# Mutating a minibinder against a phosphate transport regulator

The target was the phosphate transport regulator from Candidatus Methylomirabilis limnetica, possibly a single domain of it: MGRSDGVCRRISREMVALILASAEQVVKAIGDLPRFVGVEEICVEINRLENEADDLYRRAIAGLFEGEQPILEVTKWKEIYELLEGVTDRCEDVANVVETIVLKHA

The starting binder was this 64-residue design: DDSLDELEAAIKRFGDAVDDLVEAFIDIASSSDDSDDDTDRVVKAAAEVKDAAADVVDALDNVR

In silico complex, binder last:
């Protein structure tokens, strides 16, 4: 029981780190908006981080079902991963808004 | 398991903090005004995201 929890905790920490990195790009985008300098690079980086988080999430879910963990443990970590994935999706809206603003000013 | 409930609550608060930062971004991007209130809002929201992230990590350590 404890060994599988260690992997799941490590994966969850990695997801948190990716979300935090995405949030840091959002903060940077706010500072760059008045000049529209670097905002496209920030959008690229947000999209990269979201792709990395999505890939990690999908691999984490697959790993839960590949293991021989009890169904209660699988259900528990699946819910945790789904909640974290939901948070990663929220930063994606920033990239979409940046792209819209860039198009309006092109 | 109470530790799982605490972790889920921490993750939901983390999501709320991220939502607040994203909404601050959207509001600022929609406005031509550059104000001290906007700057303070962003700084506060960013700090709340970092604090909530730390709370999730702490809750992860306590899950049984």

The site was a helical, largely hydrophobic face of the target, bordered by charged residues such as Arg13, Glu79 and Arg90. The binder laid two helices against it. Every structure and outcome here was computed, and nothing was measured. Each trial mutated the parent sequence, meaning the best binder up to that point.

## Trial 1: L21V, I26H, L60V

L21V, I26H and L60V made predicted binding much weaker. The pose shifted, and binder Val21 met target Ile30 and Val94 instead of Ala23, Val26 and Val27. Binder His26 leaned on target Val97, while Val60 lost the leucine's contacts with target Arg13 and Trp77 and its backbone hydrogen bond to Arg9. Shortening both leucines may have unseated the helices.

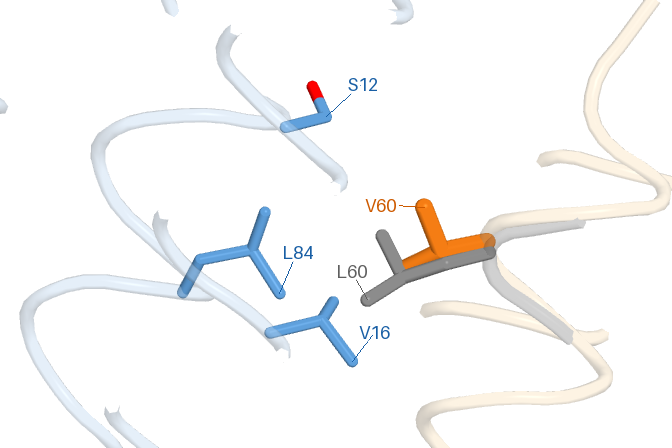
L60V by target Ser12, Val16 and Leu84, with the old binder overlaid on the new pose (old side chain gray, new orange, target blue). Here and below, any dashes link polar atoms that lie close in one sampled model; only those that persist from model to model count as bonds in the text.

## Trial 2: E8R, I11L, L60M

Provided E8R, I11L and L60M were present, the binder's modelled hold loosened sharply. Binder Arg8 turned a like-charge clash with target Glu79 into a salt bridge, but the pose moved. Binder Leu11 lost target Ile80, and Met60 lost target Arg9 and Arg13. The better charge pairing apparently could not offset that rearrangement.

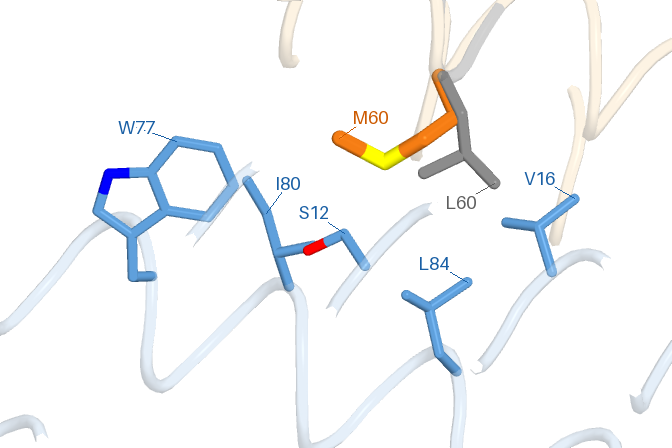
L60M by target Ser12, Val16, Trp77, Ile80 and Leu84, with the old binder overlaid on the new pose.

## Trial 3: L7M, D19N, V22A

L7M, D19N and V22A were predicted to impair binding severely. Binder Met7 kept target Ile80, while Asn19 swapped a salt bridge to target Arg90 for a hydrogen bond. Binder Ala22 touched that arginine but no longer reached target Val94, so lost hydrophobic cover was one plausible cost.

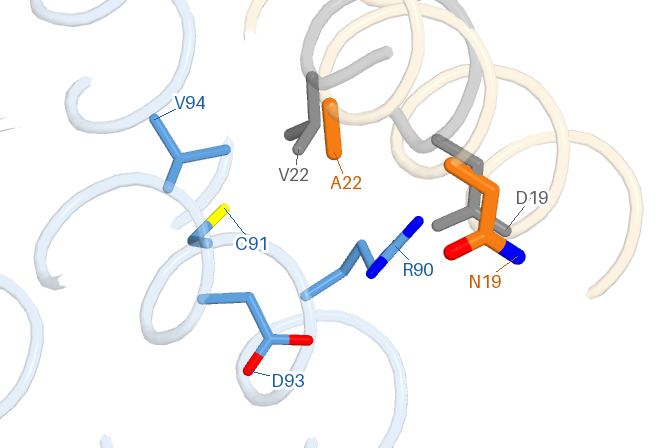
V22A and D19N near target Arg90, Cys91, Asp93 and Val94.

## Trial 4: I11L, D19E, A29G, V56I

As a result of I11L, D19E, A29G and V56I, predicted affinity fell steeply. No reliable pose emerged. In the parent, binder Ile11 had fitted against target Ile80, Leu83 and Leu84, Asp19 against Arg90, and Val56 against Val16. Reshaping those contacts, or weakening the first helix with glycine, could have been responsible.

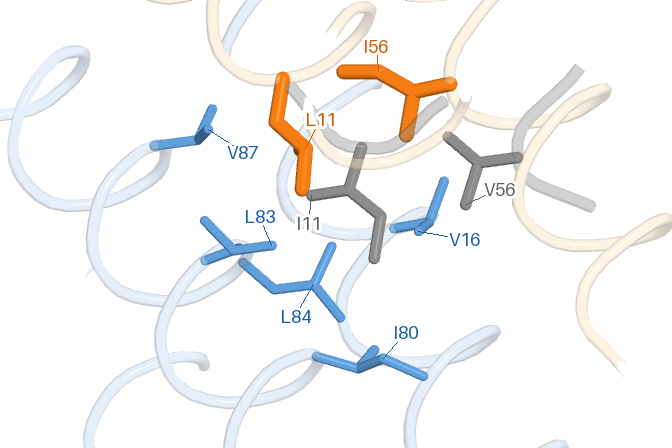
I11L and V56I with target Val16, Ile80, Leu83, Leu84 and Val87.

## Trial 5: D19E, V42M

D19E and V42M made computed binding far weaker. Binder Glu19 still touched target Arg90, but the salt bridge disappeared despite the conserved charge. Binder Met42 spread from target Ile30 onto Val26 and Val27, so more contact did not mean a better design.

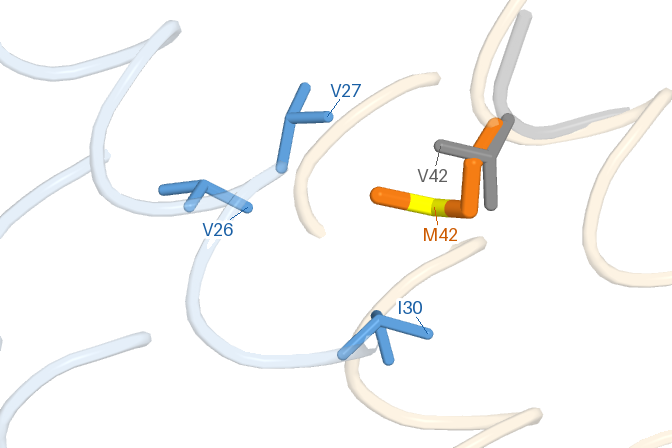
V42M beside target Val26, Val27 and Ile30.

## Trial 6: F14G, A29S, D61G

With F14G, A29S and D61G present, the predicted hold loosened drastically, and the binder could not be placed with confidence. The glycines removed binder Phe14's ring from target Val16, Ile19 and Val87, and Asp61's salt bridge from target Arg13. Both losses seemed likelier causes than serine at binder position 29, which had only grazed the target.

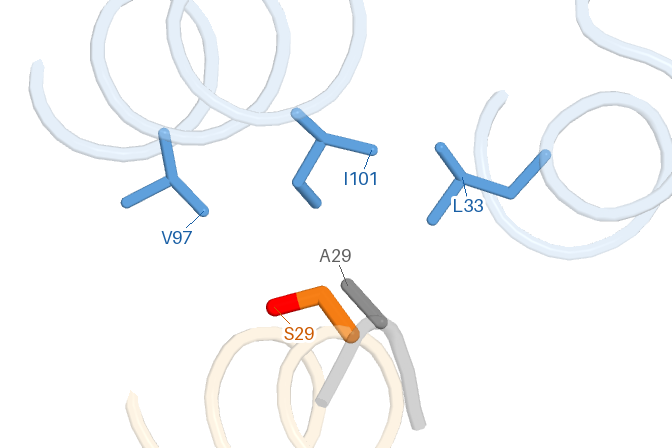
A29S near target Leu33, Val97 and Ile101.

## Trial 7: L7D, E8D

L7D and E8D were expected to do major harm to binding, and left the pose uncertain. Binder Leu7 had covered target Ile80, while Glu8 had rested on target Leu83 near Glu79. Aspartates presumably suited neither the greasy surface nor the neighbouring acid.

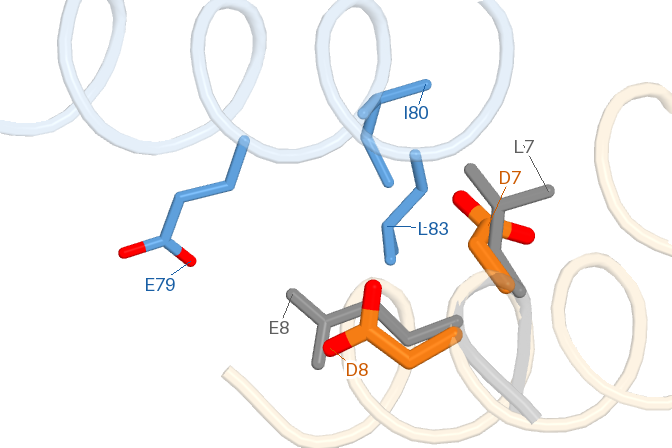
E8D and L7D by target Glu79, Ile80 and Leu83, overlaid on the parent's pose.

## Trial 8: L4Q, G15Y, F25I, D61W

Following L4Q, G15Y, F25I and D61W, computed affinity dropped heavily. No trustworthy pose remained. Binder Leu4 had lain against target Lys76 and Ile80, Gly15 near Val87, and Phe25 across a patch including Val26, Ile30 and Val94. D61W also removed the charge facing target Arg13, so no single cause stood out.

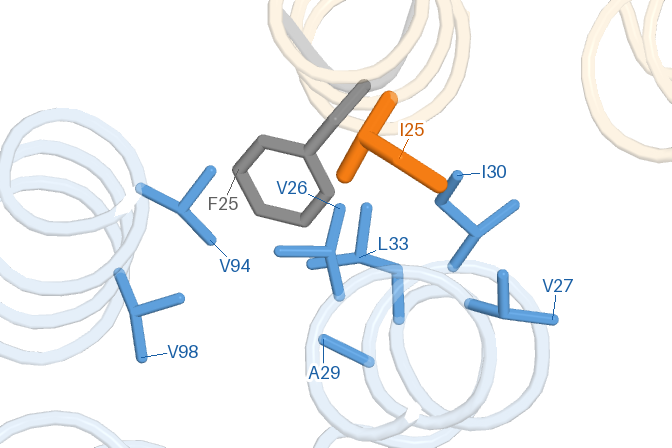
F25I by target Val26, Ile30, Val94 and their neighbours, overlaid on the parent's pose.

## Trial 9: F25N, V56A

F25N and V56A made predicted binding much weaker, with no dependable placement. Asparagine put a polar amide where binder Phe25 had met a hydrophobic patch, and Ala56 offered target Val16 less than valine had. Both changes plausibly left nonpolar target surface poorly covered.

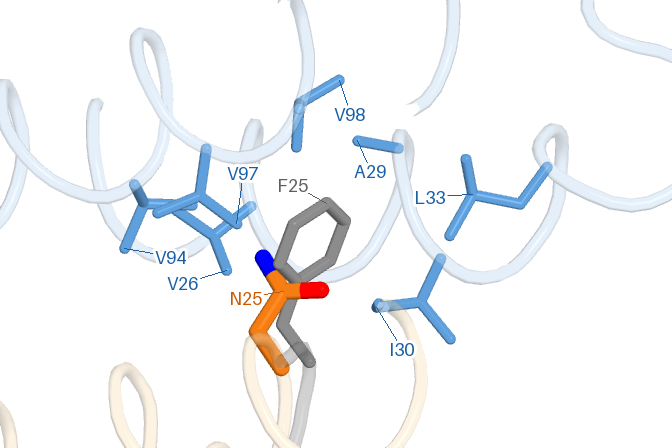
F25N with target Val26, Ala29, Ile30, Leu33, Val94, Val97 and Val98.

## Trial 10: I26L, V42L, K50R, R64W

Provided I26L, V42L, K50R and R64W were present, the expected hold loosened greatly. The model found no convincing pose. Of these binder residues, only Val42 had made firm contact, with target Ile30, and the old contacts did not explain so large a loss.

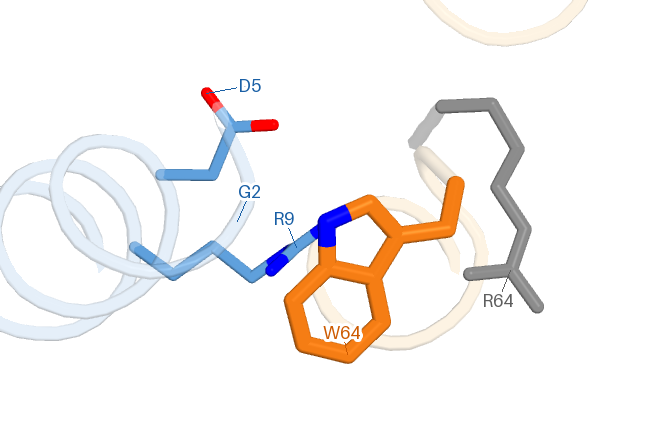
R64W near target Gly2, Asp5 and Arg9, overlaid on the parent's pose.

## Trial 11: L4W, D19K, V42Y, L60D

L4W, D19K, V42Y and L60D badly impaired modelled binding, and the pose was unresolved. Binder Lys19 would have faced the like charge of target Arg90, and Asp60 put a carboxylate where leucine had met target Trp77. Large rings also replaced the binder side chains beside target Ile80 and Ile30.

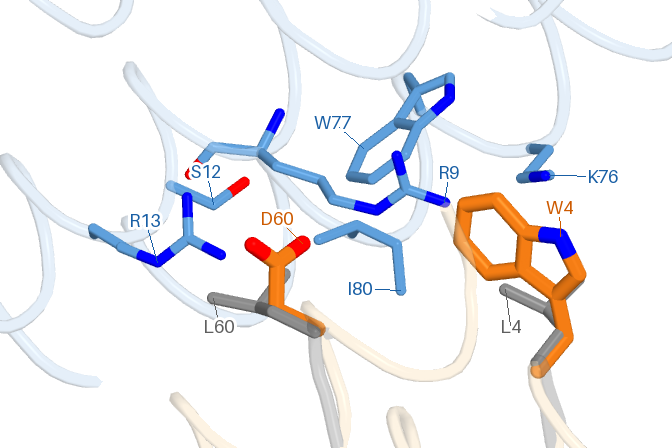
L60D and L4W by target Arg9, Ser12, Arg13, Lys76, Trp77 and Ile80, overlaid on the parent's pose.

## Trial 12: V42L, A53M

As a result of V42L and A53M, modelled affinity decreased sharply, leaving no credible pose. Binder Val42 had sat against target Ile30, and Ala53 had just brushed target Val16. Leucine at 42 had now accompanied two large losses, hinting at a shape mismatch, though it was never tested alone.

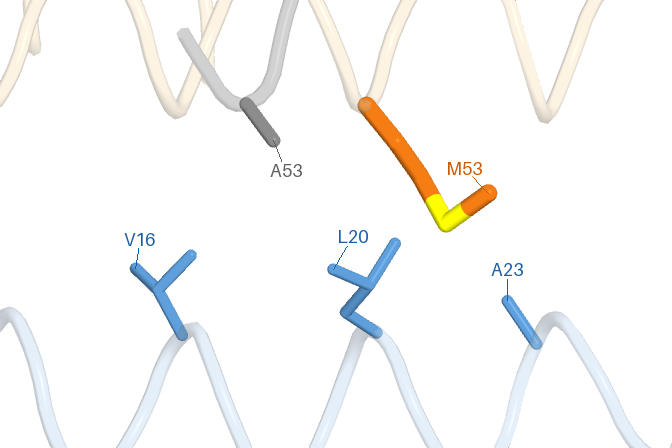
A53M near target Val16, Leu20 and Ala23.

## Trial 13: G15Q, A46K, A53E

G15Q, A46K and A53E left predicted binding about the same, so the parent stayed. Three small binder residues grew into contact: Gln15 with target Val87, Lys46 with Val27, and Glu53 with Val16 and Leu20. Binder Val56 meanwhile lost target Val16. These positions apparently had room, but filling it with polar groups earned nothing overall.

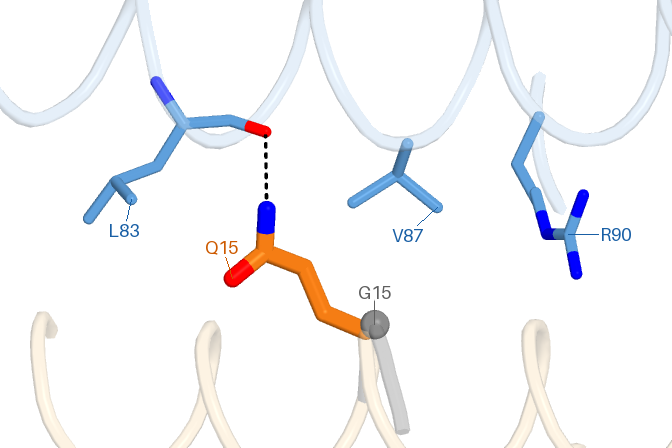
G15Q beside target Leu83, Val87 and Arg90.

## Trial 14: L4M, E8H, I11F, V42F

With L4M, E8H, I11F and V42F in place, the computed hold loosened. Binder His8 removed the like charge near target Glu79, Phe11 reached out to target Ser12 and Val16, and Phe42 added target Val26 and Val27. However, binder Met4 lost target Ile80, Phe25 lost Leu33 and Val97, and Val56 lost Val16. The new rings may have displaced existing packing.

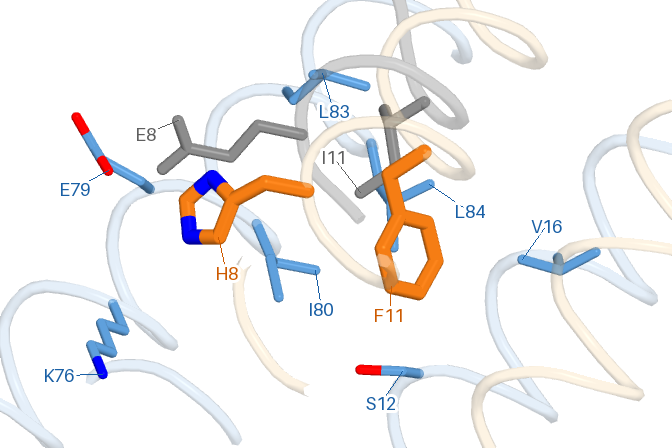
I11F and E8H with target Ser12, Val16, Lys76, Glu79, Ile80, Leu83 and Leu84.

## Trial 15: D33N, V57N

D33N and V57N were predicted to improve binding, and both entered the parent sequence. Binder loop position 33 had no stable target contact before or after, and position 57 still only skimmed target Arg13 and Val16. The contacts did not account for the gain.

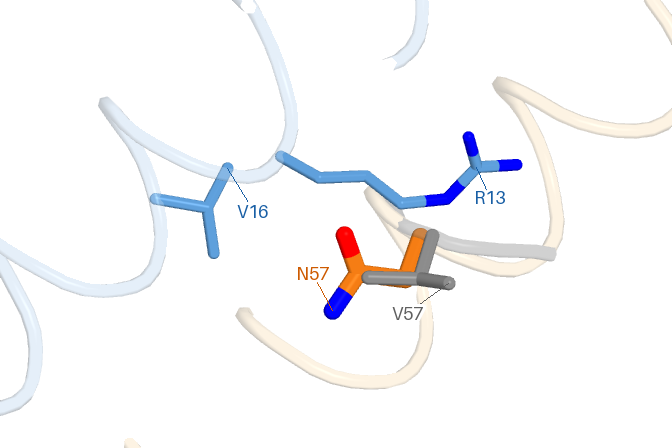
V57N near target Arg13 and Val16.

## Trial 16: V22L, F25V, V49I

As a result of V22L, F25V and V49I, predicted affinity increased, and all three were carried forward. Binder Leu22 kept target Val94 and added Asp93, while Ile49 firmed up a marginal contact with target Ala23. Binder Val25 retained only target Val94 and Val97 from the phenylalanine's broad patch.

Elsewhere, binder Val18 picked up target Cys91, Ile28 gained Ile30, and Leu21 exchanged Val27 for Val94. A smaller residue at 25 and a larger one at 22 may have let the helix settle better. The aromatic ring was dispensable, at least in this combination.

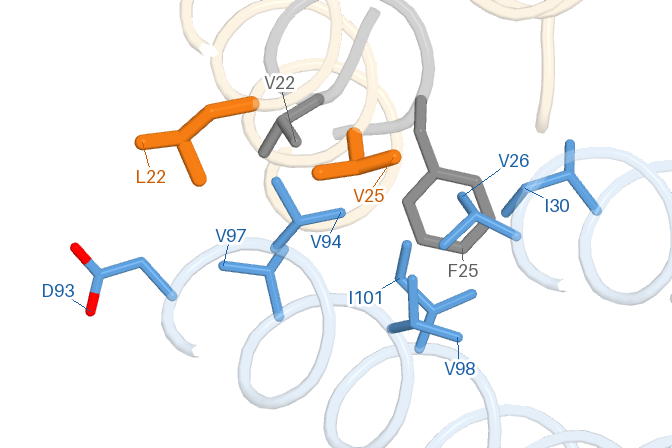
F25V and V22L with target Val26, Ile30, Asp93, Val94, Val97, Val98 and Ile101.

## Trial 17: D19T, V42I, N57A

D19T, V42I and N57A made no real difference to modelled binding and were not kept. Binder Thr19 replaced the salt bridge to target Arg90 with a hydrogen bond, and Ala57 formed a backbone hydrogen bond to target Arg13. Binder Ile42 held target Val27 but lost Ile30. The salt bridge therefore looked replaceable, and position 42 seemed to accept another beta-branched residue.

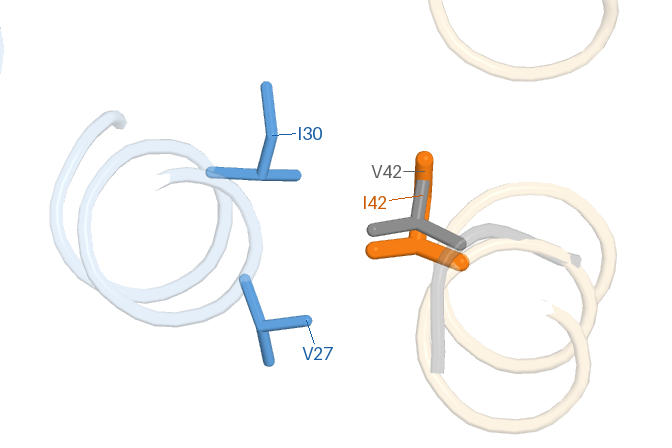
V42I beside target Val27 and Ile30.

## Trial 18: I26K, D34V, A46L, V63L

Provided I26K, D34V, A46L and V63L were present, the predicted hold tightened, and this became the parent. Binder Leu46 lay across target Ala23, Glu24 and Val27, where alanine had hardly reached. Binder Leu63 added target Trp77 while keeping Lys76 and the backbone hydrogen bond to Arg9.

Binder Lys26 eased away from target Val97, Val34 stayed peripheral, and Ile11 lost target Ile80. The two leucines offered the likeliest explanation, although neither was isolated.

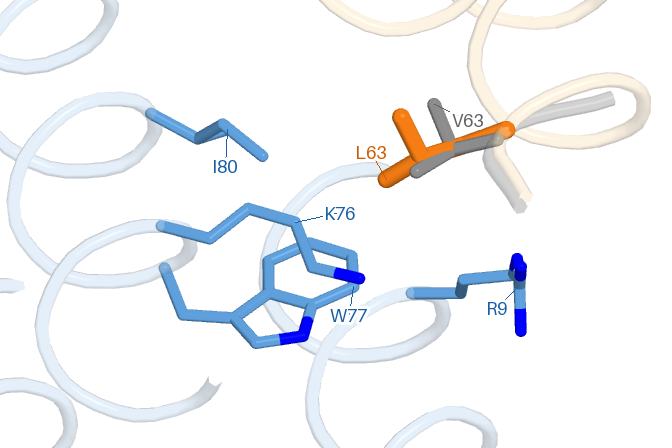
V63L with target Arg9, Lys76, Trp77 and Ile80.

## Trial 19: K12R, K50R

K12R and K50R made no real difference to predicted binding, so the parent was retained. Binder Arg12 only grazed target Leu83 and Arg90. Binder Arg50 turned a contact with target Glu24 into a salt bridge, which may have been too exposed to water to add much.

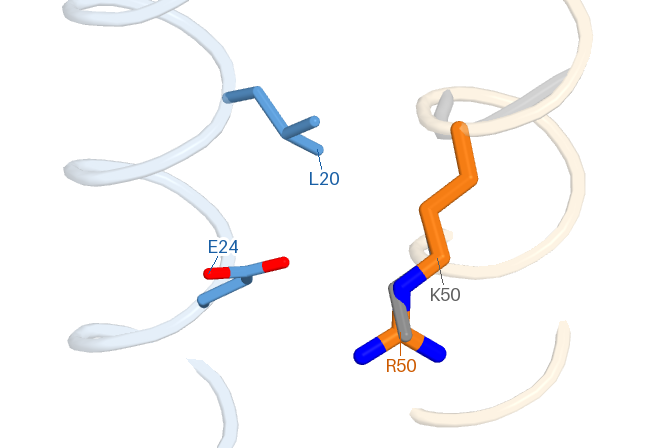
K50R near target Leu20 and Glu24.

## What the predictions favored

The best design came from trial 18: DDSLDELEAAIKRFGDAVDDLLEAVKDIASSSNVSDDDTDRVVKALAEIKDAAADVNDALDNLR

It carried V22L, F25V, I26K, D33N, D34V, A46L, V49I, V57N and V63L. Its predicted binding was far better than the starting design's, with a confidently modelled interface.

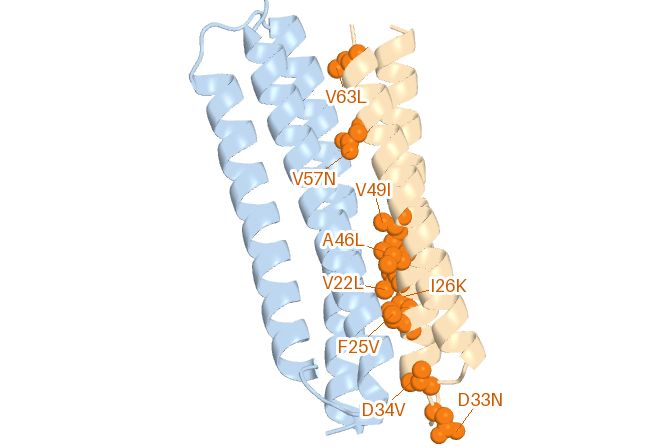
The final complex, with the target pale blue, the binder pale orange and side chains changed from the start as orange spheres.

The predictions favored a hydrophobic stripe along the binder's first helix. Leu4, Leu7 and Ile11 covered target Ile80, Leu83 and Leu84, while Phe14 and Val18 flanked target Val87. Binder Leu21, Leu22 and Val25 surrounded target Val94. From the second helix onward, binder Val42, Leu46 and Ile49 covered target Ala23, Val27 and Ile30, and Leu60 and Leu63 met target Trp77.

At the rim, the predictions favored a hydrogen-bonding or salt-bridging partner for target Arg90 at binder position 19, with Asp retained and Thr tolerated. The best design also kept binder Asp61 against target Arg13, and backbone hydrogen bonds from its tail to target Arg9 and Lys76.

Because mutations always came in groups, the warnings were tentative. The predictions argued against glycine or strongly polar groups in the hydrophobic stripe, replacing binder Ile11 or Leu60, and anything but Val or Ile at position 42. They favored well-fitted aliphatic side chains over added aromatic bulk or extra salt bridges.